# Substitutions in a minibinder against a Bacillus Imm33 protein

The target is an immunity protein Imm33 domain-containing protein from Bacillus, possibly one domain of it.

Target sequence: MVSKNIINKTGKLKRILRENLIEAADDSWKFVSEFDDDNSIDDSENLALCDFNAVANIELAILGIYELPIGSDLQLVSENGKIRFINNLTGE

Starting binder sequence: SLARKAENRRKVKKVLGMMLDRLAGGSYSSNLEAADKFANAVDAMLDFFPRFIDATVEVLEEAIKEYGKRPVPDYVRPALRIVLGYVLARRAN

This is the structural model for those sequences.
């Protein structure tokens, strides 16, 4: 699932979640923009179905965290074109 | 341990392979643009997983040999060499 703000280029990718889903066929990834909040991502009209590889076309760096497990929650930080991931669960 | 080292190499090879596949399928105006995109992605991975640095050097060295034989866009081979040089410099510091 991906925020429409990312697809429409309204907001940049800011947060990446891997949630435990009932359907085993889902890739479990949720991609959240800098302008989304808990209310906007709970509204299905703000989300689109999109696979991990389609988001990698927008930001190649997400491939580095591809194998992270269910429950992962990351912040993406971009400074002068340099990207870092911060683990929201550990602050690292 | 040998088991952890082998697992790191497997994970890094899978990830770098996916990065290189996306890079090869992309469109870039210069070798430097392609190298910058690849370097930023590898750098972000190493910031998050610093223990992958030795595996990354090994996989990049292997990829240079493999991509020397493979028909790929002109920017791929220079990007591999530039990023290997960057990772080697990072490891040395």

All structures and binding outcomes here are computed predictions, with no measurements behind them.

## Round 1

Problem: The starting binder is the first parent sequence. How does A41F+F49N affect it?

Solution: Predicted affinity is much lower, so the parent sequence stays. Binder A41, in helix 2, sits against target L60 and A61, and binder loop residue F49 against target L68. Crowding or lost hydrophobic contact could be responsible, but the variant cannot be placed reliably on the target.

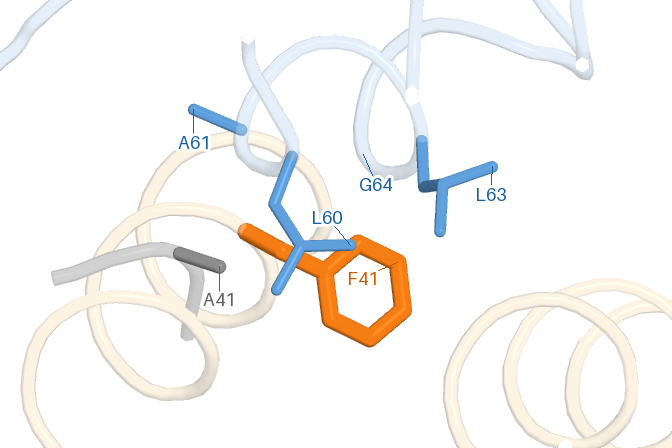
A41F with target L60, A61, L63 and G64, showing the old side chain in gray, the new in orange and target residues in blue. Throughout, dashed lines are the polar contacts of just the one model drawn; only those that persist from model to model count as bonds in the text.

## Round 2

Problem: What does A44Y+F48M do in binder helix 2?

Solution: It is predicted to destabilize the complex severely. In the parent sequence, A44 meets target I83 and F85, while binder F48 lies among target I65, L68, L74, F85 and N87. The fit to this largely hydrophobic patch may be spoiled, though no dependable structure emerges and neither substitution is tested alone.

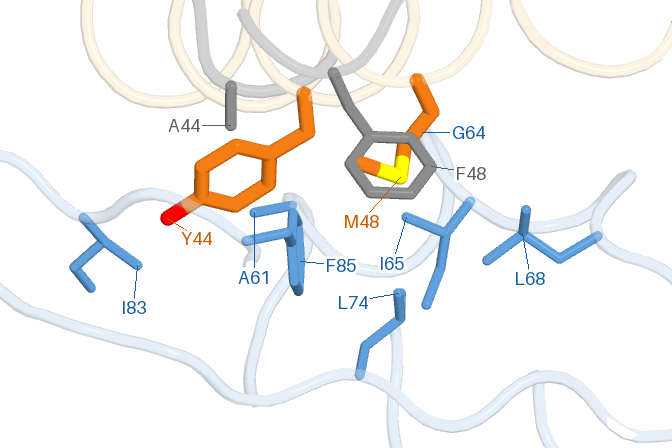
A44Y+F48M with target A61, G64, I65, L68, L74, I83 and F85.

## Round 3

Problem: How does R22V, in binder helix 1, fare?

Solution: Predicted affinity is higher, and R22V joins the parent sequence. Arginine hydrogen-bonds to target N57 and touches L60; valine gives up that bond and nestles against target A56, N57 and L60. A compact nonpolar side chain appears to suit this helical surface better than a long, charged one.

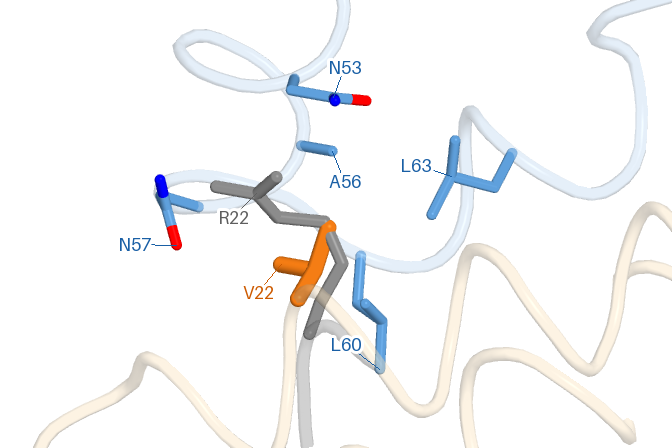
R22V with target N53, A56, N57, L60 and L63.

## Round 4

Problem: What follows from V22N+M45S, one substitution in each of the first two binder helices?

Solution: The variant is predicted to bind much more weakly. Binder N22 hydrogen-bonds to target N53 and meets L60 and L63, but leaves A56 and N57. Binder M45 rests on target G64, which serine only grazes. Binder F48 also loses target I65, and binder D47 its salt bridge to target K82. Poorer hydrophobic packing is a plausible cause, from either substitution or both.

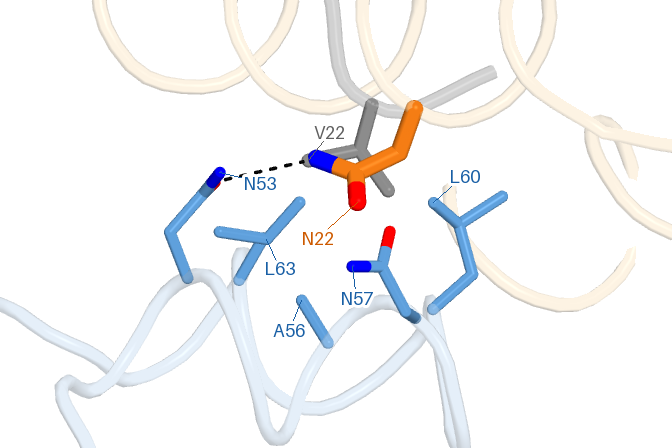
V22N with target N53, A56, N57, L60 and L63.

## Round 5

Problem: What happens when D47N removes a charge from binder helix 2?

Solution: The substitution is predicted to be neutral and is not kept. Aspartate forms a salt bridge with target K82, whereas asparagine merely brushes target I83 and R84. That bridge seems to contribute little.

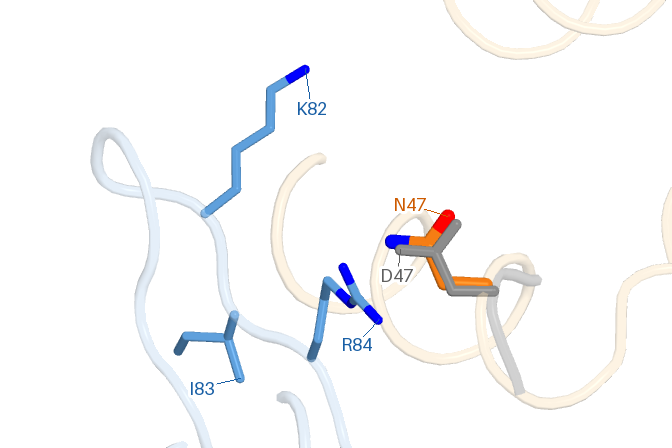
D47N with target K82, I83 and R84.

## Round 6

Problem: What is the effect of L23I in binder helix 1?

Solution: Predicted affinity is about the same, so leucine stays. Isoleucine turns a glancing contact with target L60 into fuller packing, apparently too small a gain to matter.

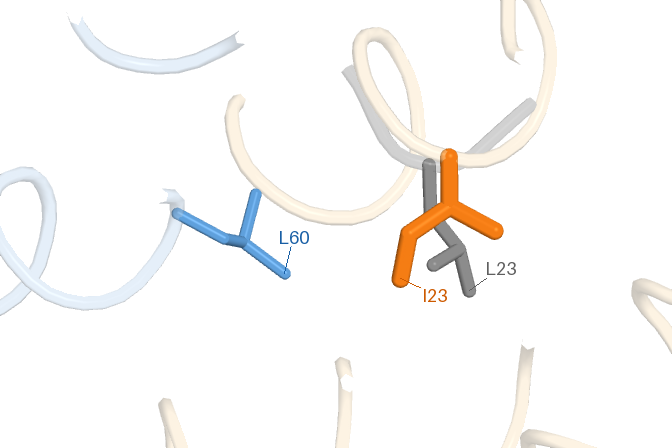
L23I with target L60.

## Round 7

Problem: How does the binder respond to V22A?

Solution: It is predicted to bind more weakly. Valine covers target A56, N57 and L60, while alanine scarcely reaches N57, L60 and L63. Other contacts shift too, with binder M19 losing target L60 and binder A44 losing target I83. Position 22 probably needs some bulk as well as nonpolar character.

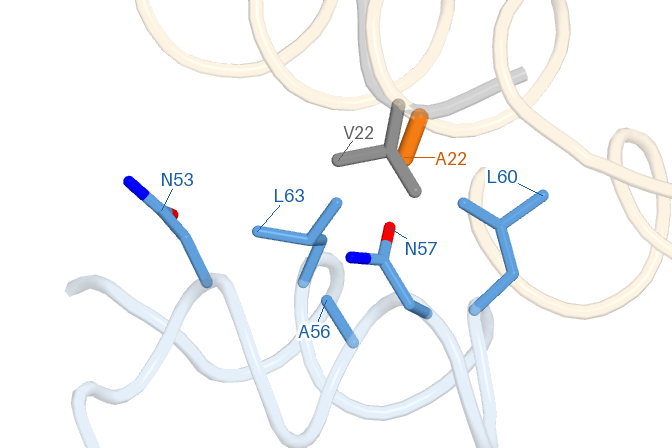
V22A with target N53, A56, N57, L60 and L63.

## Round 8

Problem: What does M19Y do in binder helix 1?

Solution: It is predicted to be strongly deleterious. Tyrosine keeps methionine's contacts with target L60 and L63 and adds a hydrogen bond to the target G64 backbone, so the contacts do not explain the result. A rigid ring may fit less easily than a flexible chain.

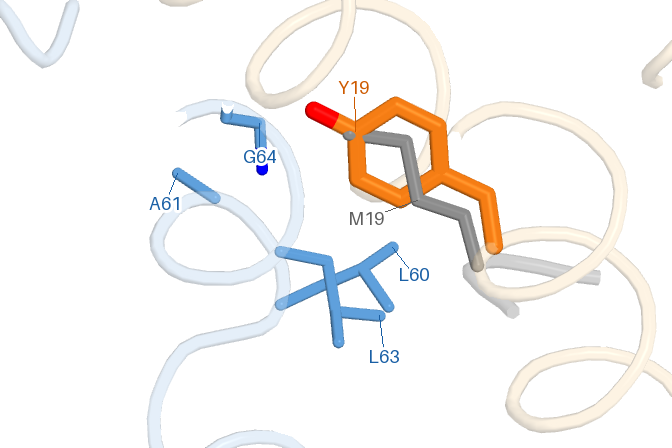
M19Y with target L60, A61, L63 and G64.

## Round 9

Problem: D43E lengthens an acidic side chain in binder helix 2. What results?

Solution: Predicted affinity is essentially unchanged, and the parent sequence stands. Glutamate finds no lasting partner, and the salt bridges from binder positions 43 and 47 to target K82 both disappear. Such pairs often add little when water competes for the charges, as it may here.

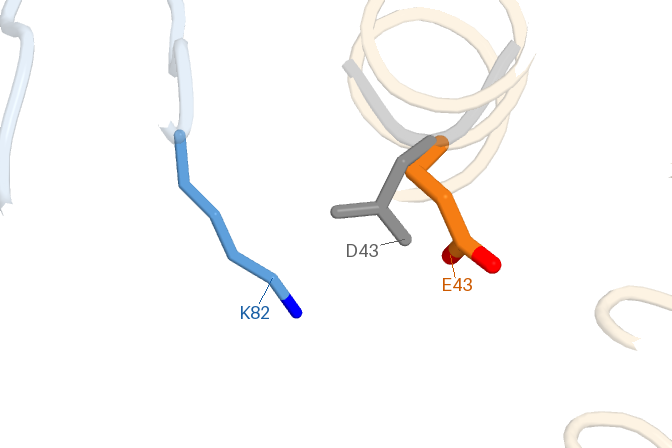
D43E with target K82.

## Round 10

Problem: How does F49H, in the loop after binder helix 2, fare?

Solution: It is predicted to destabilize the complex. Phenylalanine leans on target L68, whereas histidine hydrogen-bonds to the backbone of target G64. The polar bond seemingly fails to repay the lost hydrophobic contact.

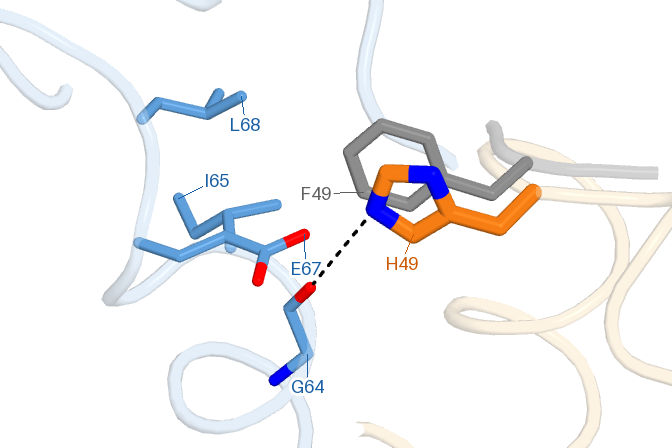
F49H with target G64, I65, E67 and L68.

## Round 11

Problem: What happens when V22I adds one carbon to the binder?

Solution: The predicted effect is neutral, so valine remains. Isoleucine covers the same target residues, A56, N57 and L60, and binder V15 picks up target L63. The site appears to accept either branched side chain.

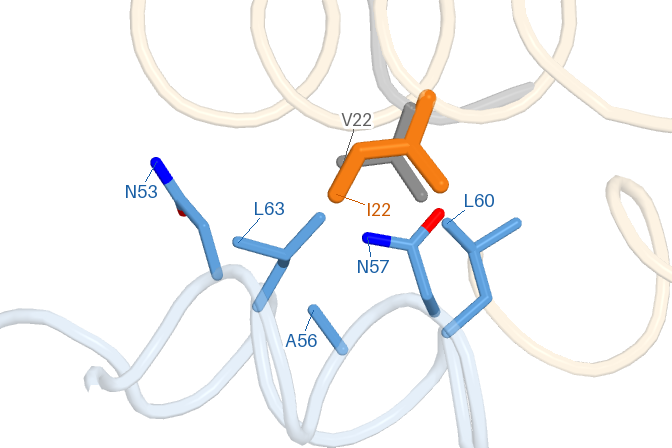
V22I with target N53, A56, N57, L60 and L63.

## Round 12

Problem: What follows from K37A+F52K, in binder helices 2 and 3?

Solution: Predicted affinity is much higher, and both substitutions enter the parent sequence. Binder F52 has no stable target contact, but K52 forms a salt bridge with E67 in a target loop. Binder position 37 only skims target L60, before and after.

Elsewhere, binder V15 gains target E67, binder L23 gains target L60, and binder N40 hydrogen-bonds to the target I83 backbone. Binder M19, A44 and D47 lose target L60, I83 and K82, respectively. The new charge pair may help, as may removing a lysine beside a hydrophobic surface, but their shares cannot be separated.

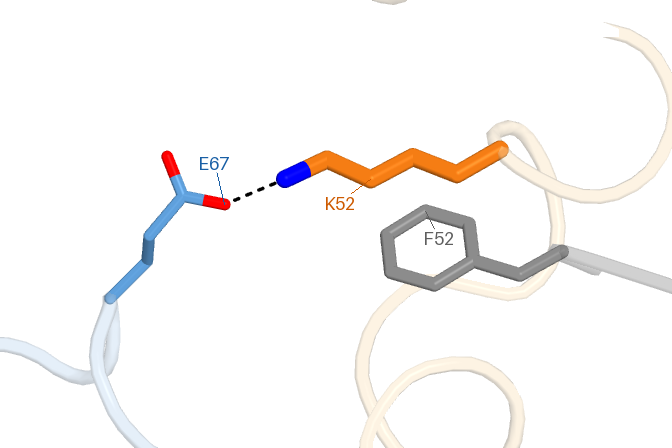
F52K with target E67.

## Round 13

Problem: How does M19F affect the new parent sequence?

Solution: The variant is predicted to bind far more weakly. Phenylalanine retains target L63 and adds G64, while binder L23 loses target L60. These modest shifts hardly account for the drop, but together with M19Y the result suggests that aromatic rings fit poorly here.

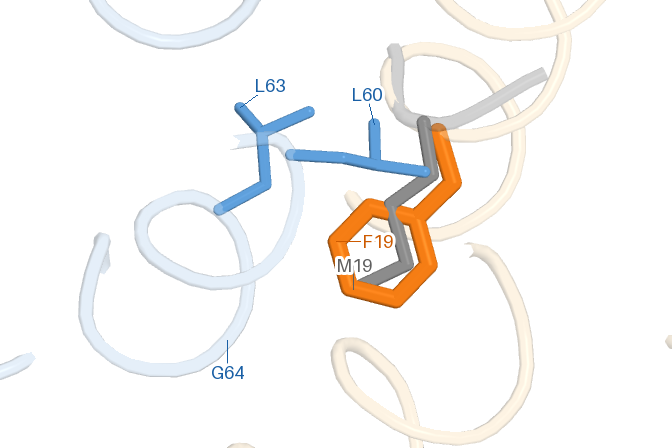
M19F with target L60, L63 and G64.

## Round 14

Problem: What does V22A+N40Q do in binder helices 1 and 2?

Solution: The pair is predicted to be deleterious. Like asparagine, glutamine touches target I83 and hydrogen-bonds to its backbone. Alanine gives up valine's close packing with target A56, N57, L60 and L63. Given round 7, V22A is the likelier cause, although N40Q is never tested alone.

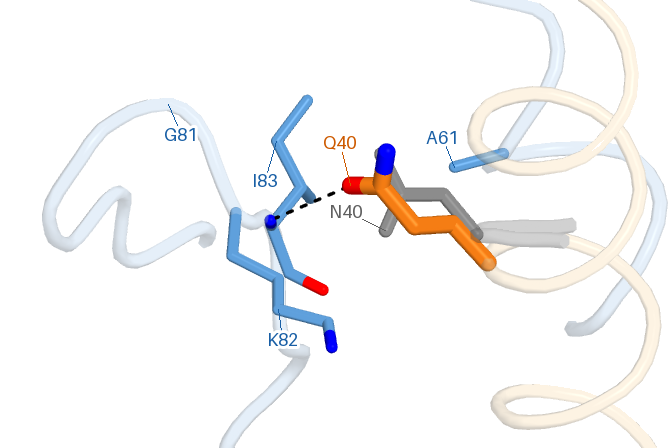
N40Q with target A61, G81, K82 and I83.

## Round 15

Problem: What is the effect of K11N in binder helix 1?

Solution: Predicted affinity is lower. Lysine lies against target E67, which asparagine hardly reaches. Among several other gains and losses, binder V15 also leaves target E67. A long, positive side chain probably complements this acidic residue even without a modelled salt bridge.

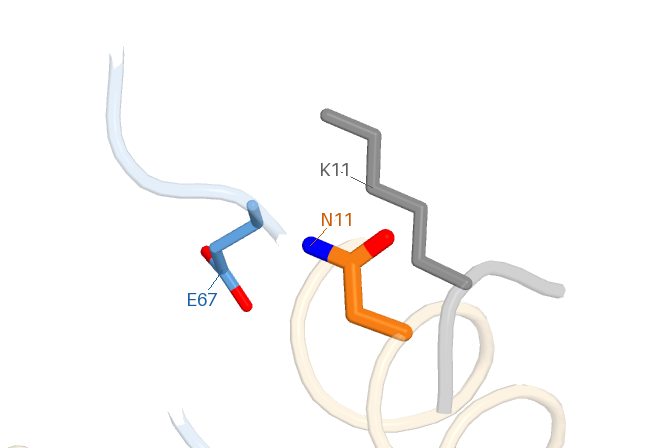
K11N with target E67.

## Round 16

Problem: A37G removes a methyl group from binder helix 2. What results?

Solution: The substitution is predicted to be neutral, and alanine stays. Both residues only graze target L60, so the methyl seems dispensable, even though binder V22 loses target N57 and binder L23 loses target L60.

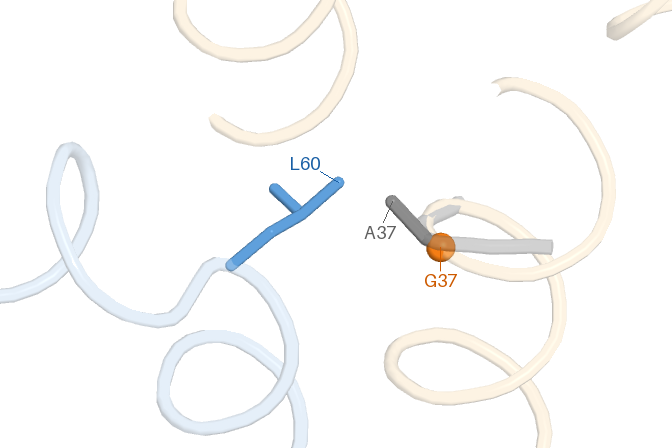
A37G with target L60.

## Round 17

Problem: How does the binder respond to L23F?

Solution: It is predicted to bind about as tightly, and leucine is retained. Either side chain rests on target L60, though binder A41 loses target A61. With L23I, this suggests that position 23 tolerates varied hydrophobic shapes.

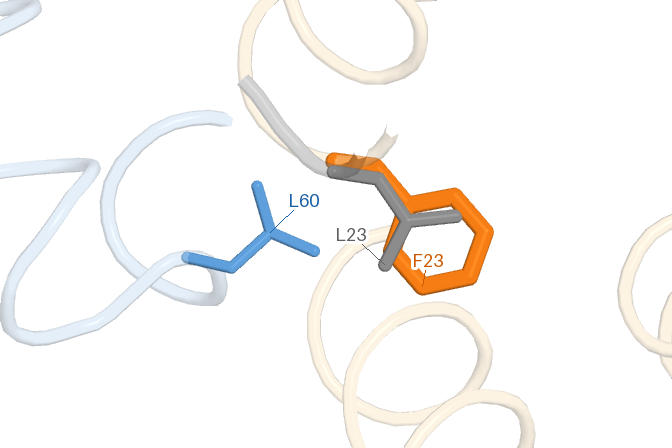
L23F with target L60.

## Round 18

Problem: What does N40L do in binder helix 2?

Solution: It is predicted to destabilize the complex. Leucine still contacts target I83 but cannot make asparagine's hydrogen bond to the backbone of that strand. The bond, which glutamine preserves, therefore appears useful.

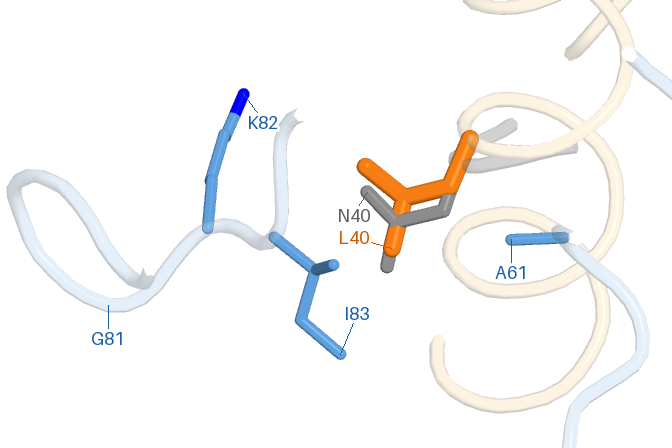
N40L with target A61, G81, K82 and I83.

## Round 19

Problem: How does V22I+S27R, in binder helix 1 and the following loop, fare?

Solution: Predicted affinity is little changed, and neither substitution is kept. Isoleucine holds target A56, N57 and L60 but not L63, and binder L23 loses target L60. Neither serine nor arginine at binder position 27 engages the target steadily. As in round 11, isoleucine seems an adequate stand-in for valine.

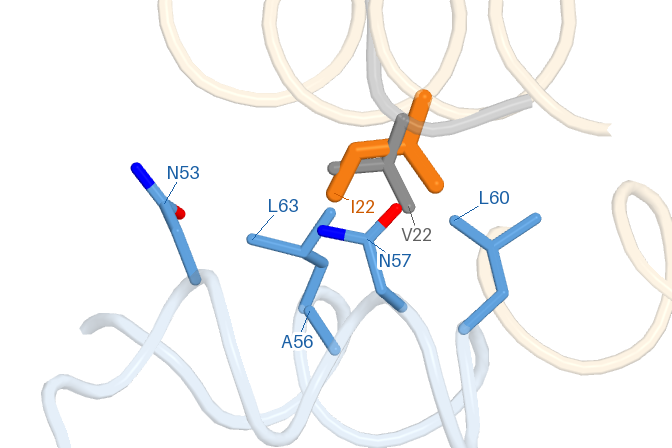
V22I with target N53, A56, N57, L60 and L63.

## The best design

The best design carries R22V+K37A+F52K. It is predicted to bind much more tightly than the starting binder, and its interface is modelled with confidence.

Final sequence: SLARKAENRRKVKKVLGMMLDVLAGGSYSSNLEAADAFANAVDAMLDFFPRKIDATVEVLEEAIKEYGKRPVPDYVRPALRIVLGYVLARRAN

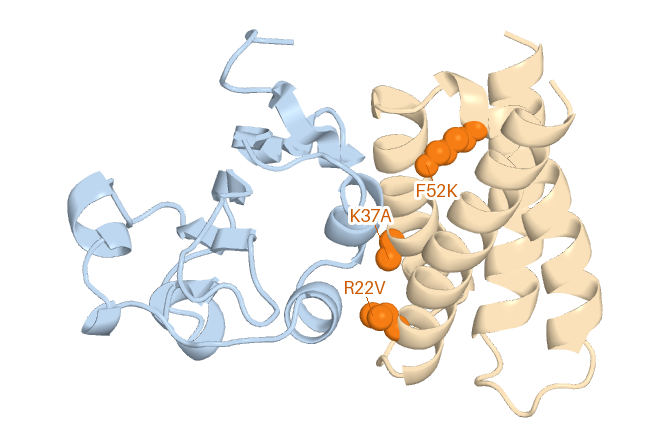
The final complex, with the target in pale blue, the binder in pale orange and side chains that differ from the start as orange spheres.

## What this target wants from a binder

The predictions favor well-fitted nonpolar side chains along the target's helical surface from A56 to G64. Binder position 22 does best with valine or isoleucine and position 19 with methionine, while position 23 accepts leucine, isoleucine or phenylalanine. Binder F49 is preferred against target L68. Keeping binder A41, A44, M45 and F48 also looks prudent, though that evidence comes only from paired substitutions.

Among polar contacts, the predictions favor an amide at binder position 40 for the target I83 backbone and lysine at binder position 11 beside target E67. Binder K52, which also reaches that glutamate, is favored together with a small residue at position 37. Salt bridges to target K82 appear optional.

On the binder, the predictions argue against aromatic rings at 19, arginine or alanine at 22, asparagine at 11, leucine at 40 and histidine at 49. An added hydrogen bond does not by itself ensure higher predicted affinity, particularly where it replaces hydrophobic packing.